Nanobody design against sporulation protein YabP

Target, YabP from Eubacteriales: MGFLEKLIRKKAPNGATAKRSRAMELHGQAIKYVTERVDENDNVVGRGGSISVRNGELLLFSSDKILLRADIASLDASYLLSGDGVVLTAPNLEEEGKERRYVAYFVYYRK

Starting nanobody, numbered sequentially along the chain: QVQLVESGGGLVQPGRSLRLSCAASGYKGKFILMAWYRQAPGKQRELVASIFPDGEPRYADSVKGRFTISRDNGKNTVYLQMNSLKPEDTAVYYCNVEFDNYWGQGTQVTVSS

This is the structural model for those sequences.
Amino acid sequence: MGFLEKLIRKKAPNGATAKRSRAMELHGQAIKYVTERVDENDNVVGRGGSISVRNGELLLFSSDKILLRADIASLDASYLLSGDGVVLTAPNLEEEGKERRYVAYFVYYRK
Amino acid sequence: QVQLVESGGGLVQPGRSLRLSCAASGYKGKFILMAWYRQAPGKQRELVASIFPDGEPRYADSVKGRFTISRDNGKNTVYLQMNSLKPEDTAVYYCNVEFDNYWGQGTQVTVSS
């Protein structure tokens, strides 16, 4: 668990300025899939959509709804080692602060 | 518990080809991202290629044009076709599924005269 676990994703920023900068990198990012880990199984909970950042919040839109609305100060955003997505962990303001951990996989325009 | 088994490694001469396979079992859901990484002695593990369920791939610049990643969703298996192998491709190759700790034990690829 130790060494391999440390290689599964990049370290999330910790300070307020770094968290805001990371969130702005994600602004406008088109999303292919959103998944949620349940009992060591990843379930697709959204398809398509995008990430928006405004007024100190990150919004994850997918499947025509807001899956996550997070205060950036309380958001942990850690890129996958592959660069194909981001793990978002935060209290979800859409659900009265229920803690959520989603993986949002990116659309890349290669063709 | 998810188990990953890599196979297909070996010793080959420069310019030759190898095809790696990784079979995944013990997962109830569908894998979204499947990937190959490699680690040479004394170096950090690096991404080689990744692939989504629709077959959309991504490659490290060092292997683009020479390696091809593919997957069989029905078998939860990911493949890496490695053509025009170079000595710098020598490494232990690992498959990985999504962002989690599901890694195989690796398969050695050695490219040497």

Every structure and binding outcome here is computed, and none has been measured.

Trial 1. The binder bearing Ser50Phe, Phe99Ile and Asp100Arg is predicted to perform far worse than the baseline, which is the starting design. In the baseline, Ser50 in CDR2 hydrogen-bonds to target Asp84. In CDR3, Phe99 lies against target Leu80, Val87, Arg101 and Val103, and Asp100 forms a salt bridge with target Arg37. The variant cannot be placed reliably, so its contacts are unknown. Losing both polar links while reshaping a hydrophobic contact may be too much at once.

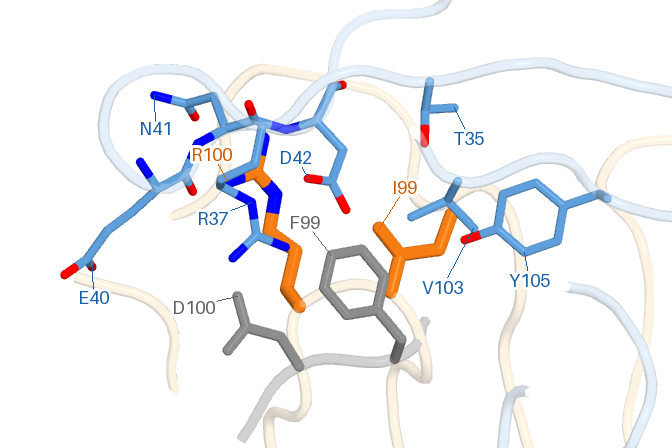
Phe99Ile and Asp100Arg overlaid on the baseline pose near target Arg37 and Val103, with old side chains gray, new ones orange and target residues blue. Throughout, dashed lines are the polar contacts of just the one model drawn; the text goes by what most predictions agree on, which may be fewer bonds.

Trial 2. Given Phe52Trp, Glu56Asp and Arg58Asn, the model expects greatly diminished binding. Baseline Phe52 rests on target Lys32, Tyr33, Asp84 and Tyr105, while Glu56 pairs with that lysine. Arg58 bridges to target Asp84, hydrogen-bonds to the Ser82 backbone and leans on Tyr108. No dependable pose emerges. Asparagine lacks arginine's reach and charge, and tryptophan may crowd the aromatic site.

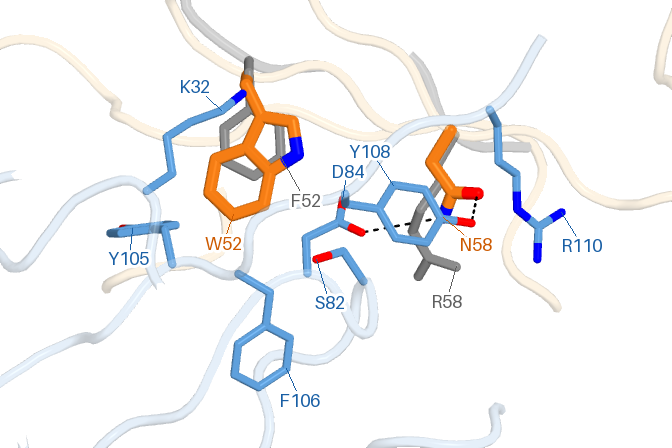
Phe52Trp and Arg58Asn with target Lys32, Asp84, Tyr105 and Tyr108.

Trial 3. Bearing Ser50Tyr, Phe52Trp and Glu98Gln, the binder is predicted to bind much less strongly. Its placement is uncertain. Glu98 in CDR3 only grazes target Asp42 and Tyr105 in the baseline, so suspicion falls more on the enlarged CDR2 side chains, which may not both fit beside target Asp84.

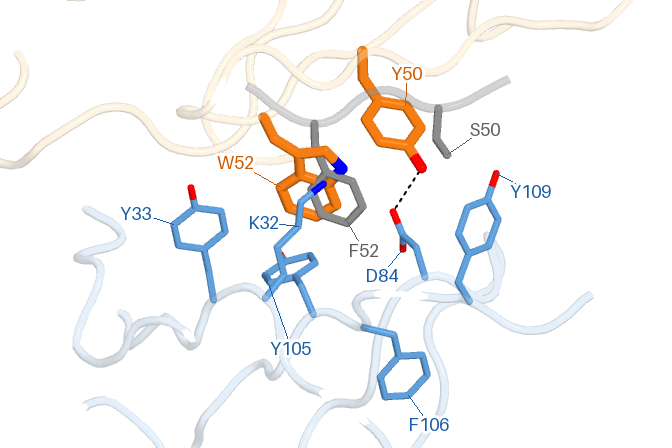
Phe52Trp and Ser50Tyr with target Tyr33, Asp84 and Tyr105.

Trial 4. The binder bearing Leu33Asp, Asp54Glu and Asn101Ile falls far below the baseline in the prediction. Leu33 in CDR1 normally contacts target Asp84 and Tyr105, Asp54 in CDR2 pairs with target Lys32, and Asn101 in CDR3 brushes target Leu4, Glu5 and Ile8. No trustworthy complex results. Putting a carboxylate in place of leucine beside target Asp84 is a plausible cost.

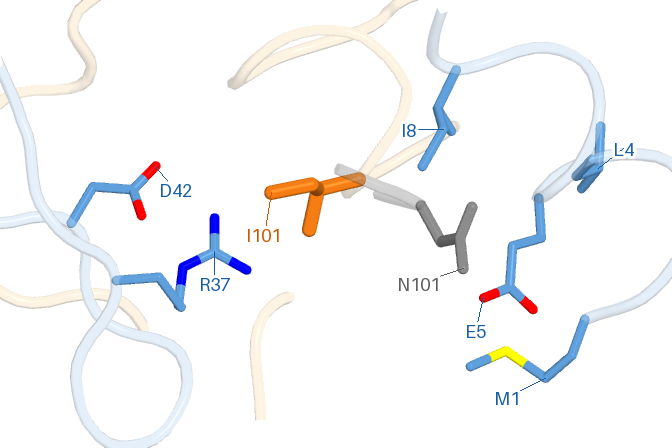
Asn101Ile overlaid on the baseline pose near target Leu4, Glu5 and Ile8.

Trial 5. Given Leu33Met, Pro57Gly and Arg58Gly, the model expects diminished binding. The pose is unresolved. Methionine keeps position 33 hydrophobic and Pro57 has no lasting target contact, but Gly58 cannot supply arginine's salt bridge to target Asp84. Adjacent glycines may also loosen CDR2.

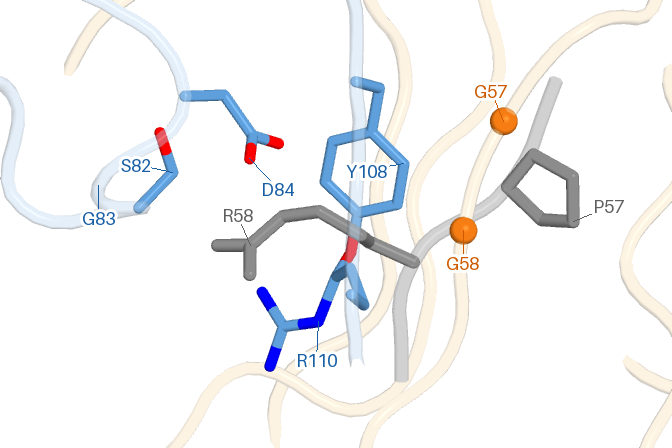
Arg58Gly and Pro57Gly with target Ser82, Asp84 and Tyr108.

Trial 6. Bearing Lys28Leu, Glu98Pro and Asn101His, the binder has far weaker predicted binding. All the original residues touch the target only lightly, Lys28 of CDR1 at target Asn41, and the variant has no settled position. Contacts therefore do not explain the loss, though proline could distort the CDR3 backbone.

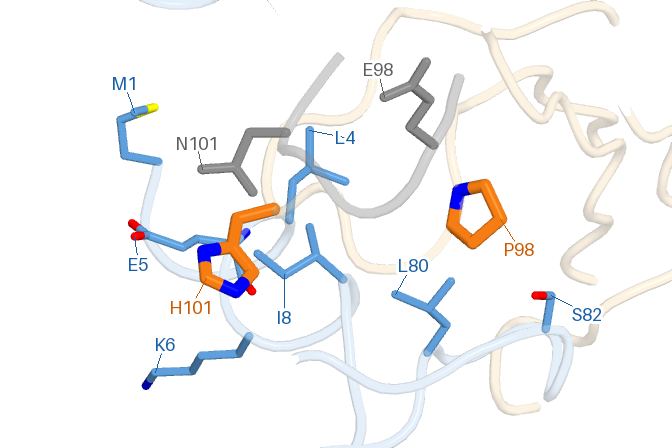
Asn101His and Glu98Pro overlaid on the baseline pose near target Leu4, Ile8, Leu80 and Ser82.

Trial 7. The binder bearing Tyr27Arg, Asp54Tyr and Asn101Arg is predicted to trail the baseline by a wide margin. Tyr27 in CDR1 originally skims target Glu40, Asn41 and Asp42, and Asn101 is similarly peripheral. The model cannot dock the variant convincingly. The clearest chemical loss is the charge that lets Asp54 pair with target Lys32.

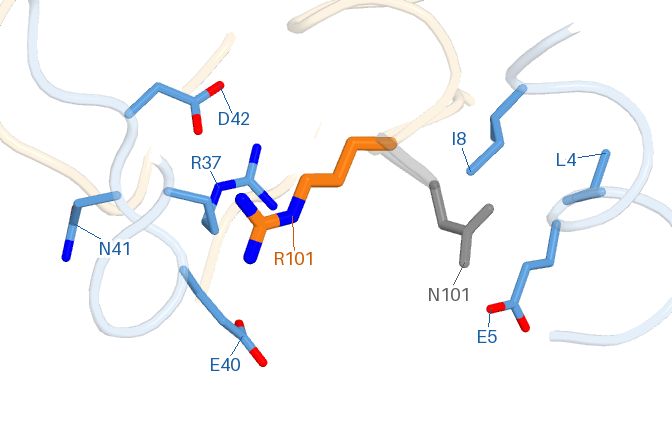
Asn101Arg overlaid on the baseline pose near target Leu4, Glu5 and Ile8.

Trial 8. Given Glu56Asp, Glu98Pro and Asp100Tyr, the model expects sharply diminished binding. The complex is too uncertain to read. Aspartate retains the charge facing target Lys32, whereas Tyr100 cannot form the salt bridge to target Arg37. Pro98, shared with trial 6, is again a suspect, but is never tested alone.

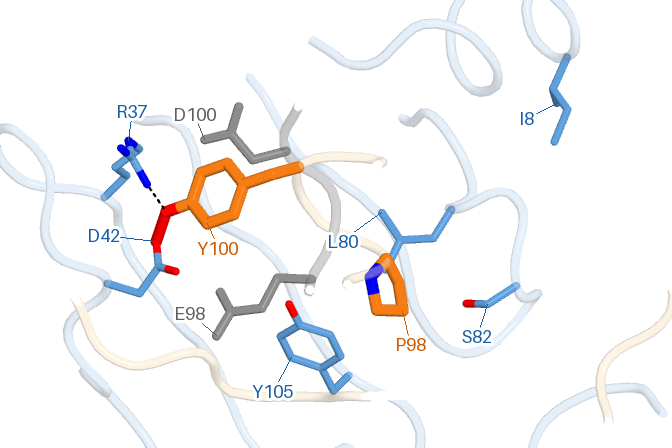
Asp100Tyr and Glu98Pro with target Arg37, Asp42, Leu80 and Ser82.

Trial 9. Bearing Tyr27Arg, Ile32Val and Glu56Asp, the binder is predicted to bind more strongly, and it becomes the baseline. Where tyrosine made glancing contact, Arg27 forms a salt bridge with target Asp42 and a hydrogen bond to the Glu40 backbone, despite the like charge of target Arg37 nearby. Val32 in CDR1 keeps isoleucine's contact with target Tyr105 but loses Val44. Asp56 retains the salt bridge to target Lys32 and now nestles against it. Both charged changes plausibly help, and their appearance in earlier losses shows how companion changes can mask a tolerated residue.

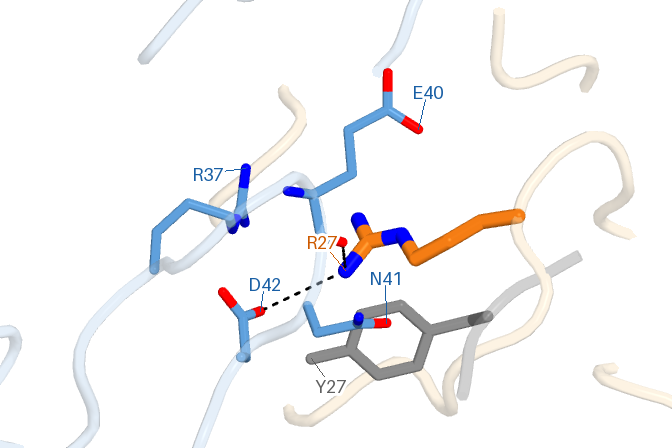
Tyr27Arg with target Arg37, Glu40, Asn41 and Asp42.

Trial 10. The binder bearing Val32Lys, Asp56Gln and Asn101Ser ranks far below the new baseline in the prediction. No reliable arrangement is found. Lysine puts a charge where valine meets target Tyr105, glutamine removes the charge paired with target Lys32, and serine shortens a side chain that now rests on target Ile8. Any of these could contribute.

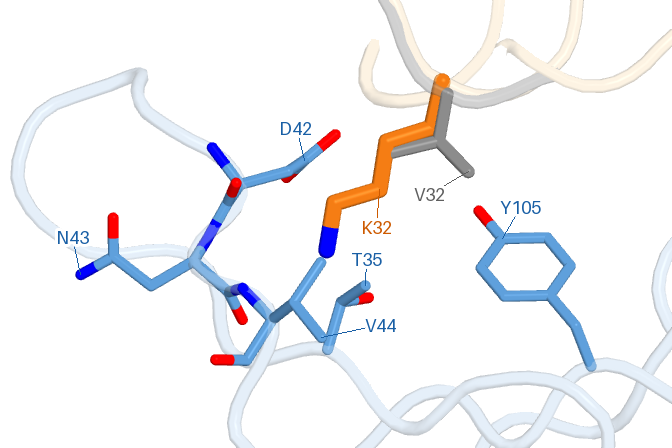
Val32Lys overlaid on the baseline pose near target Thr35, Val44 and Tyr105.

Trial 11. Given Arg27Glu, Phe52Ile and Glu98Asp, the model expects much poorer binding. The pose is indeterminate. Glu98 has only a faint contact with target Tyr105, so the other changes look more costly: Glu27 reverses the charge facing target Asp42, and Ile52 removes the ring that meets target Lys32, Tyr33 and Tyr105.

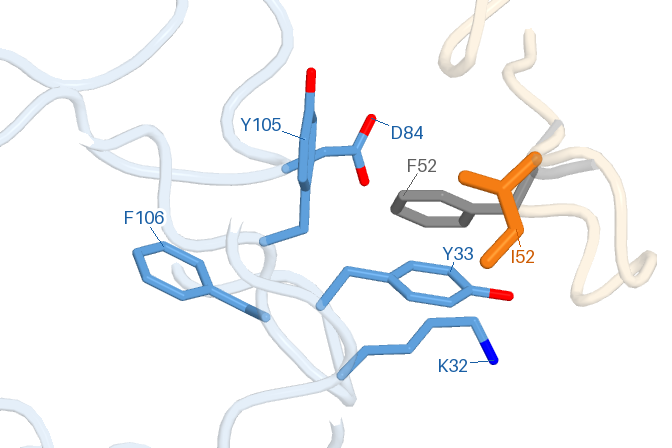
Phe52Ile overlaid on the baseline pose near target Lys32, Tyr33 and Tyr105.

Trial 12. Bearing Arg27Val, Leu33Thr and Asp56Asn, the binder is predicted to bind far less strongly. It lacks a credible docking position. The new side chains cannot form the baseline's salt bridges to target Asp42 and Lys32, and threonine offers target Tyr105 less nonpolar surface than leucine. These losses may add up.

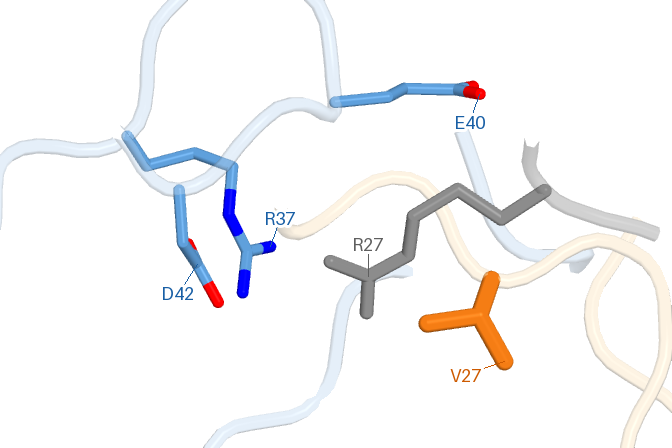
Arg27Val overlaid on the baseline pose near target Arg37, Glu40 and Asp42.

Trial 13. The binder bearing Arg27Tyr, Lys28Ser and Phe99Ala underperforms the baseline in the prediction. Tyr27 lies against target Glu40 without arginine's polar links, while Ser28 gains a hydrogen bond to target Asn41. Ala99 keeps target Val103, gives up Arg37 and Val87, and hydrogen-bonds through its backbone to target Arg9 and Arg101. The binder shifts, gaining some contacts but separating Val32 from target Tyr105, Phe52 from target Tyr33, and Arg58 from the target Phe106 backbone. Those losses may outweigh the gains.

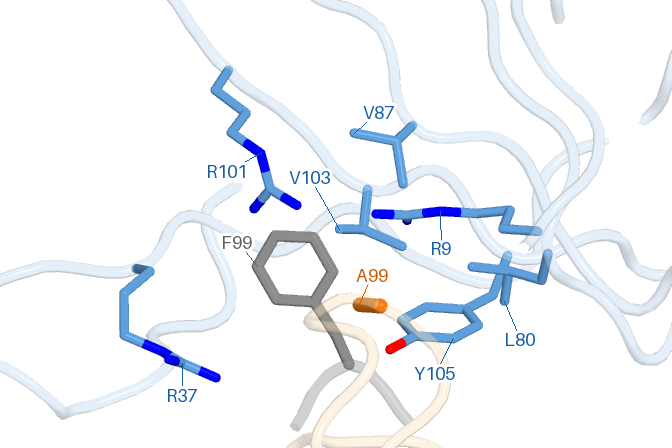
Phe99Ala with target Arg9, Val87, Arg101 and Val103.

Trial 14. Given Asp54Asn, Arg58Gly and Phe99Tyr, the model expects severely diminished binding. Placement is unreliable. The changes remove the charges paired with target Lys32 and Asp84, along with the side chain that reaches target Tyr108 and the Phe106 and Val107 backbone. Tyr99 also adds a hydroxyl near target Val87 and Val103. The lost CDR2 salt bridges seem the likelier cause.

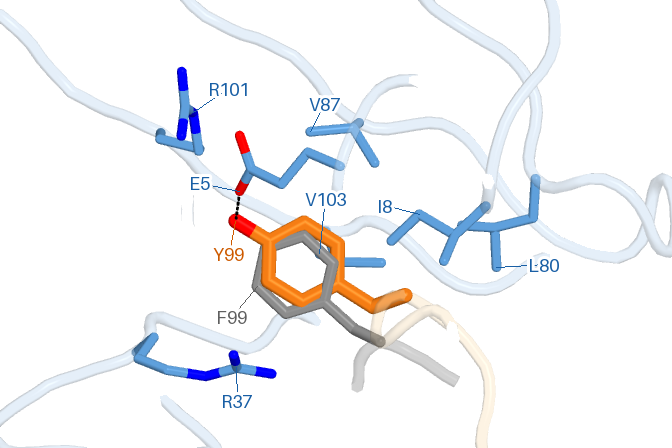
Phe99Tyr with target Arg37, Val87 and Val103.

Trial 15. Bearing Arg27Thr, Asp56Glu and Asp100Gly, the binder has weaker predicted binding. Thr27 hydrogen-bonds to target Asn41 in place of arginine's links to Glu40 and Asp42. Glu56 keeps the salt bridge to target Lys32 but not the close packing. Gly100 loses the salt bridge to target Arg37 and makes only slight contacts. Val32 picks up target Thr35, which apparently does not offset the reduced grip around target Arg37 and Asp42.

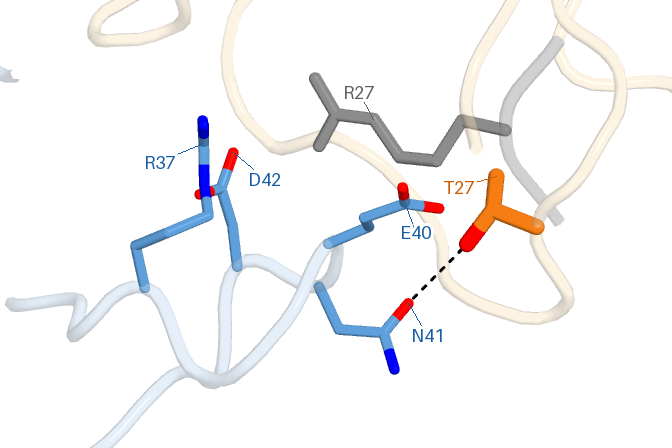
Arg27Thr with target Glu40, Asn41 and Asp42.

Trial 16. The binder bearing Arg27Val, Leu33Arg and Asn101Tyr is predicted to fare much worse than the baseline. The model settles on no clear pose. Valine cannot pair with target Asp42, arginine replaces a compact hydrophobic contact on target Tyr105, and tyrosine adds bulk beside target Ile8. Their separate effects remain unknown.

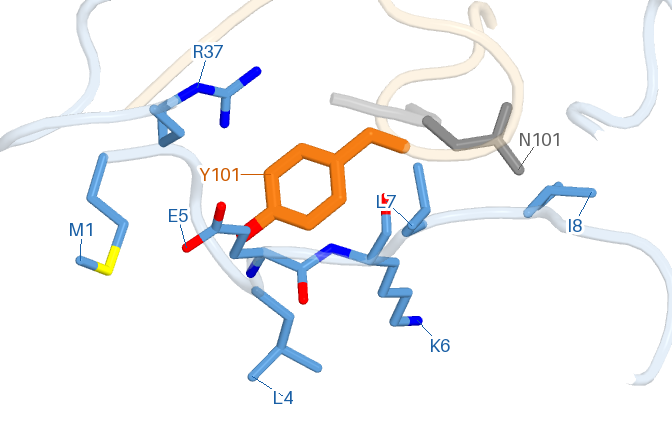
Asn101Tyr overlaid on the baseline pose near target Leu4, Glu5 and Ile8.

Trial 17. Given Pro57Ala, Phe99Ala and Asp100Tyr, the model expects greatly improved binding, and this design becomes the baseline. Ala57 just reaches target Tyr108, and Ala99 retains only Val103 among phenylalanine's partners. Tyr100 trades the salt bridge for packing against target Arg37 and Asp42, plus a hydrogen bond to the latter. The pose shifts: Arg27 leaves its partners, while Ser50 hydrogen-bonds to target Tyr108 and Phe52 lies against that ring. Ala99 and Tyr100 each appeared in a losing design, so the gain probably depends on the combination and the reseating of CDR2.

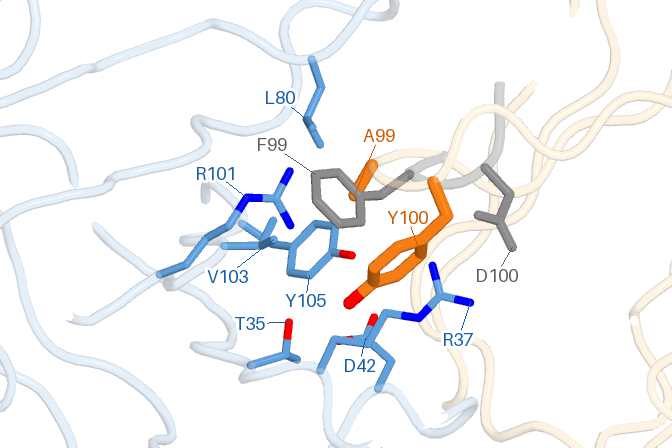
Phe99Ala and Asp100Tyr with target Arg37, Asp42 and Val103.

Trial 18. Bearing Lys30Ser, Ser50Thr and Tyr100Arg, the binder is predicted to bind more strongly, and all three changes are kept. Ser30 in CDR1 grazes target Asp42 as lysine did, and Thr50 preserves the hydrogen bonds to target Asp84 and Tyr108. Arg100 stays against target Arg37 despite their like charges, forms salt bridges with target Glu40 and Asp42, and hydrogen-bonds to the Glu40 backbone. Binder Glu98 gains a hydrogen bond to target Ser82, while binder Tyr102 loses one to target Arg37. The new salt bridges are the likeliest benefit, although Arg100 accompanied a large loss in trial 1, with different neighbours.

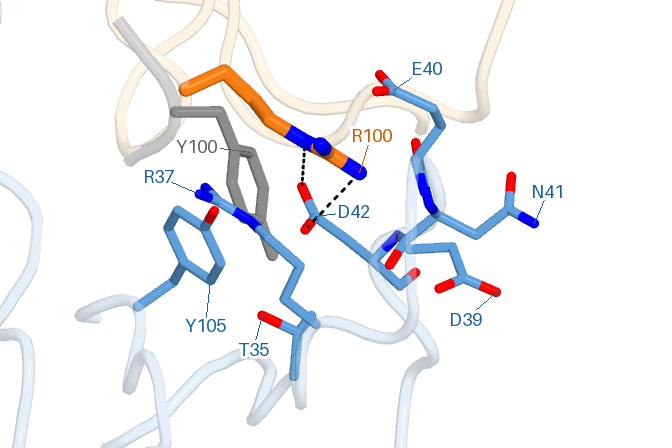
Tyr100Arg with target Arg37, Glu40 and Asp42.

The best design overall comes from trial 18, with a confidently modelled interface and predicted binding far better than at the start. It carries Tyr27Arg, Lys30Ser, Ile32Val, Ser50Thr, Glu56Asp, Pro57Ala, Phe99Ala and Asp100Arg.

Final sequence: QVQLVESGGGLVQPGRSLRLSCAASGRKGSFVLMAWYRQAPGKQRELVATIFPDGDARYADSVKGRFTISRDNGKNTVYLQMNSLKPEDTAVYYCNVEARNYWGQGTQVTVSS

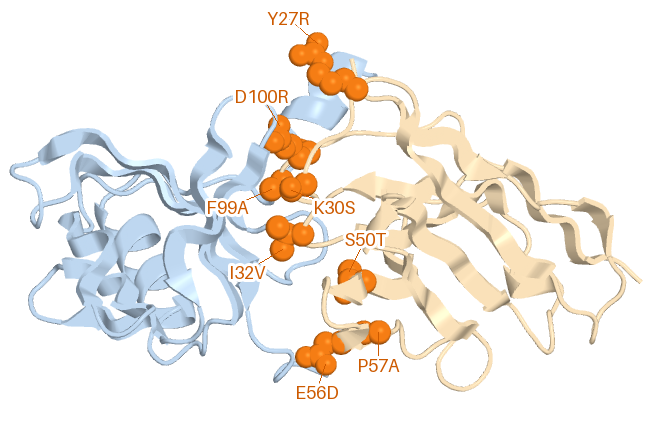
The whole final complex, with the target pale blue, the binder pale orange and side chains that differ from the start as orange spheres.

The predictions favor a nonpolar core on the target's strands, with binder Val32, Leu33, Phe52 and Pro53 covering target Tyr33 and Tyr105. Around it, they favor acidic side chains at binder positions 54 and 56 for target Lys32, and Arg58 and a small hydroxyl side chain at 50 for target Asp84 and Tyr108. Binder Glu98 and framework Tyr37, Leu47 and Trp103 hold the target loop from Leu80 to Ser82. In CDR3, small Ala99 beside target Val103 goes with a long, positive Arg100 reaching target Glu40 and Asp42, the patch that Arg27 served before the pose moved.

The predictions disfavor designs with aromatics at binder position 50, neutral residues at 54 or 56, proline at 98, or replacements for Leu33, Phe52, Arg58 or Asn101. Since every change is tested alongside others, these are cautions about combinations more than verdicts on single residues.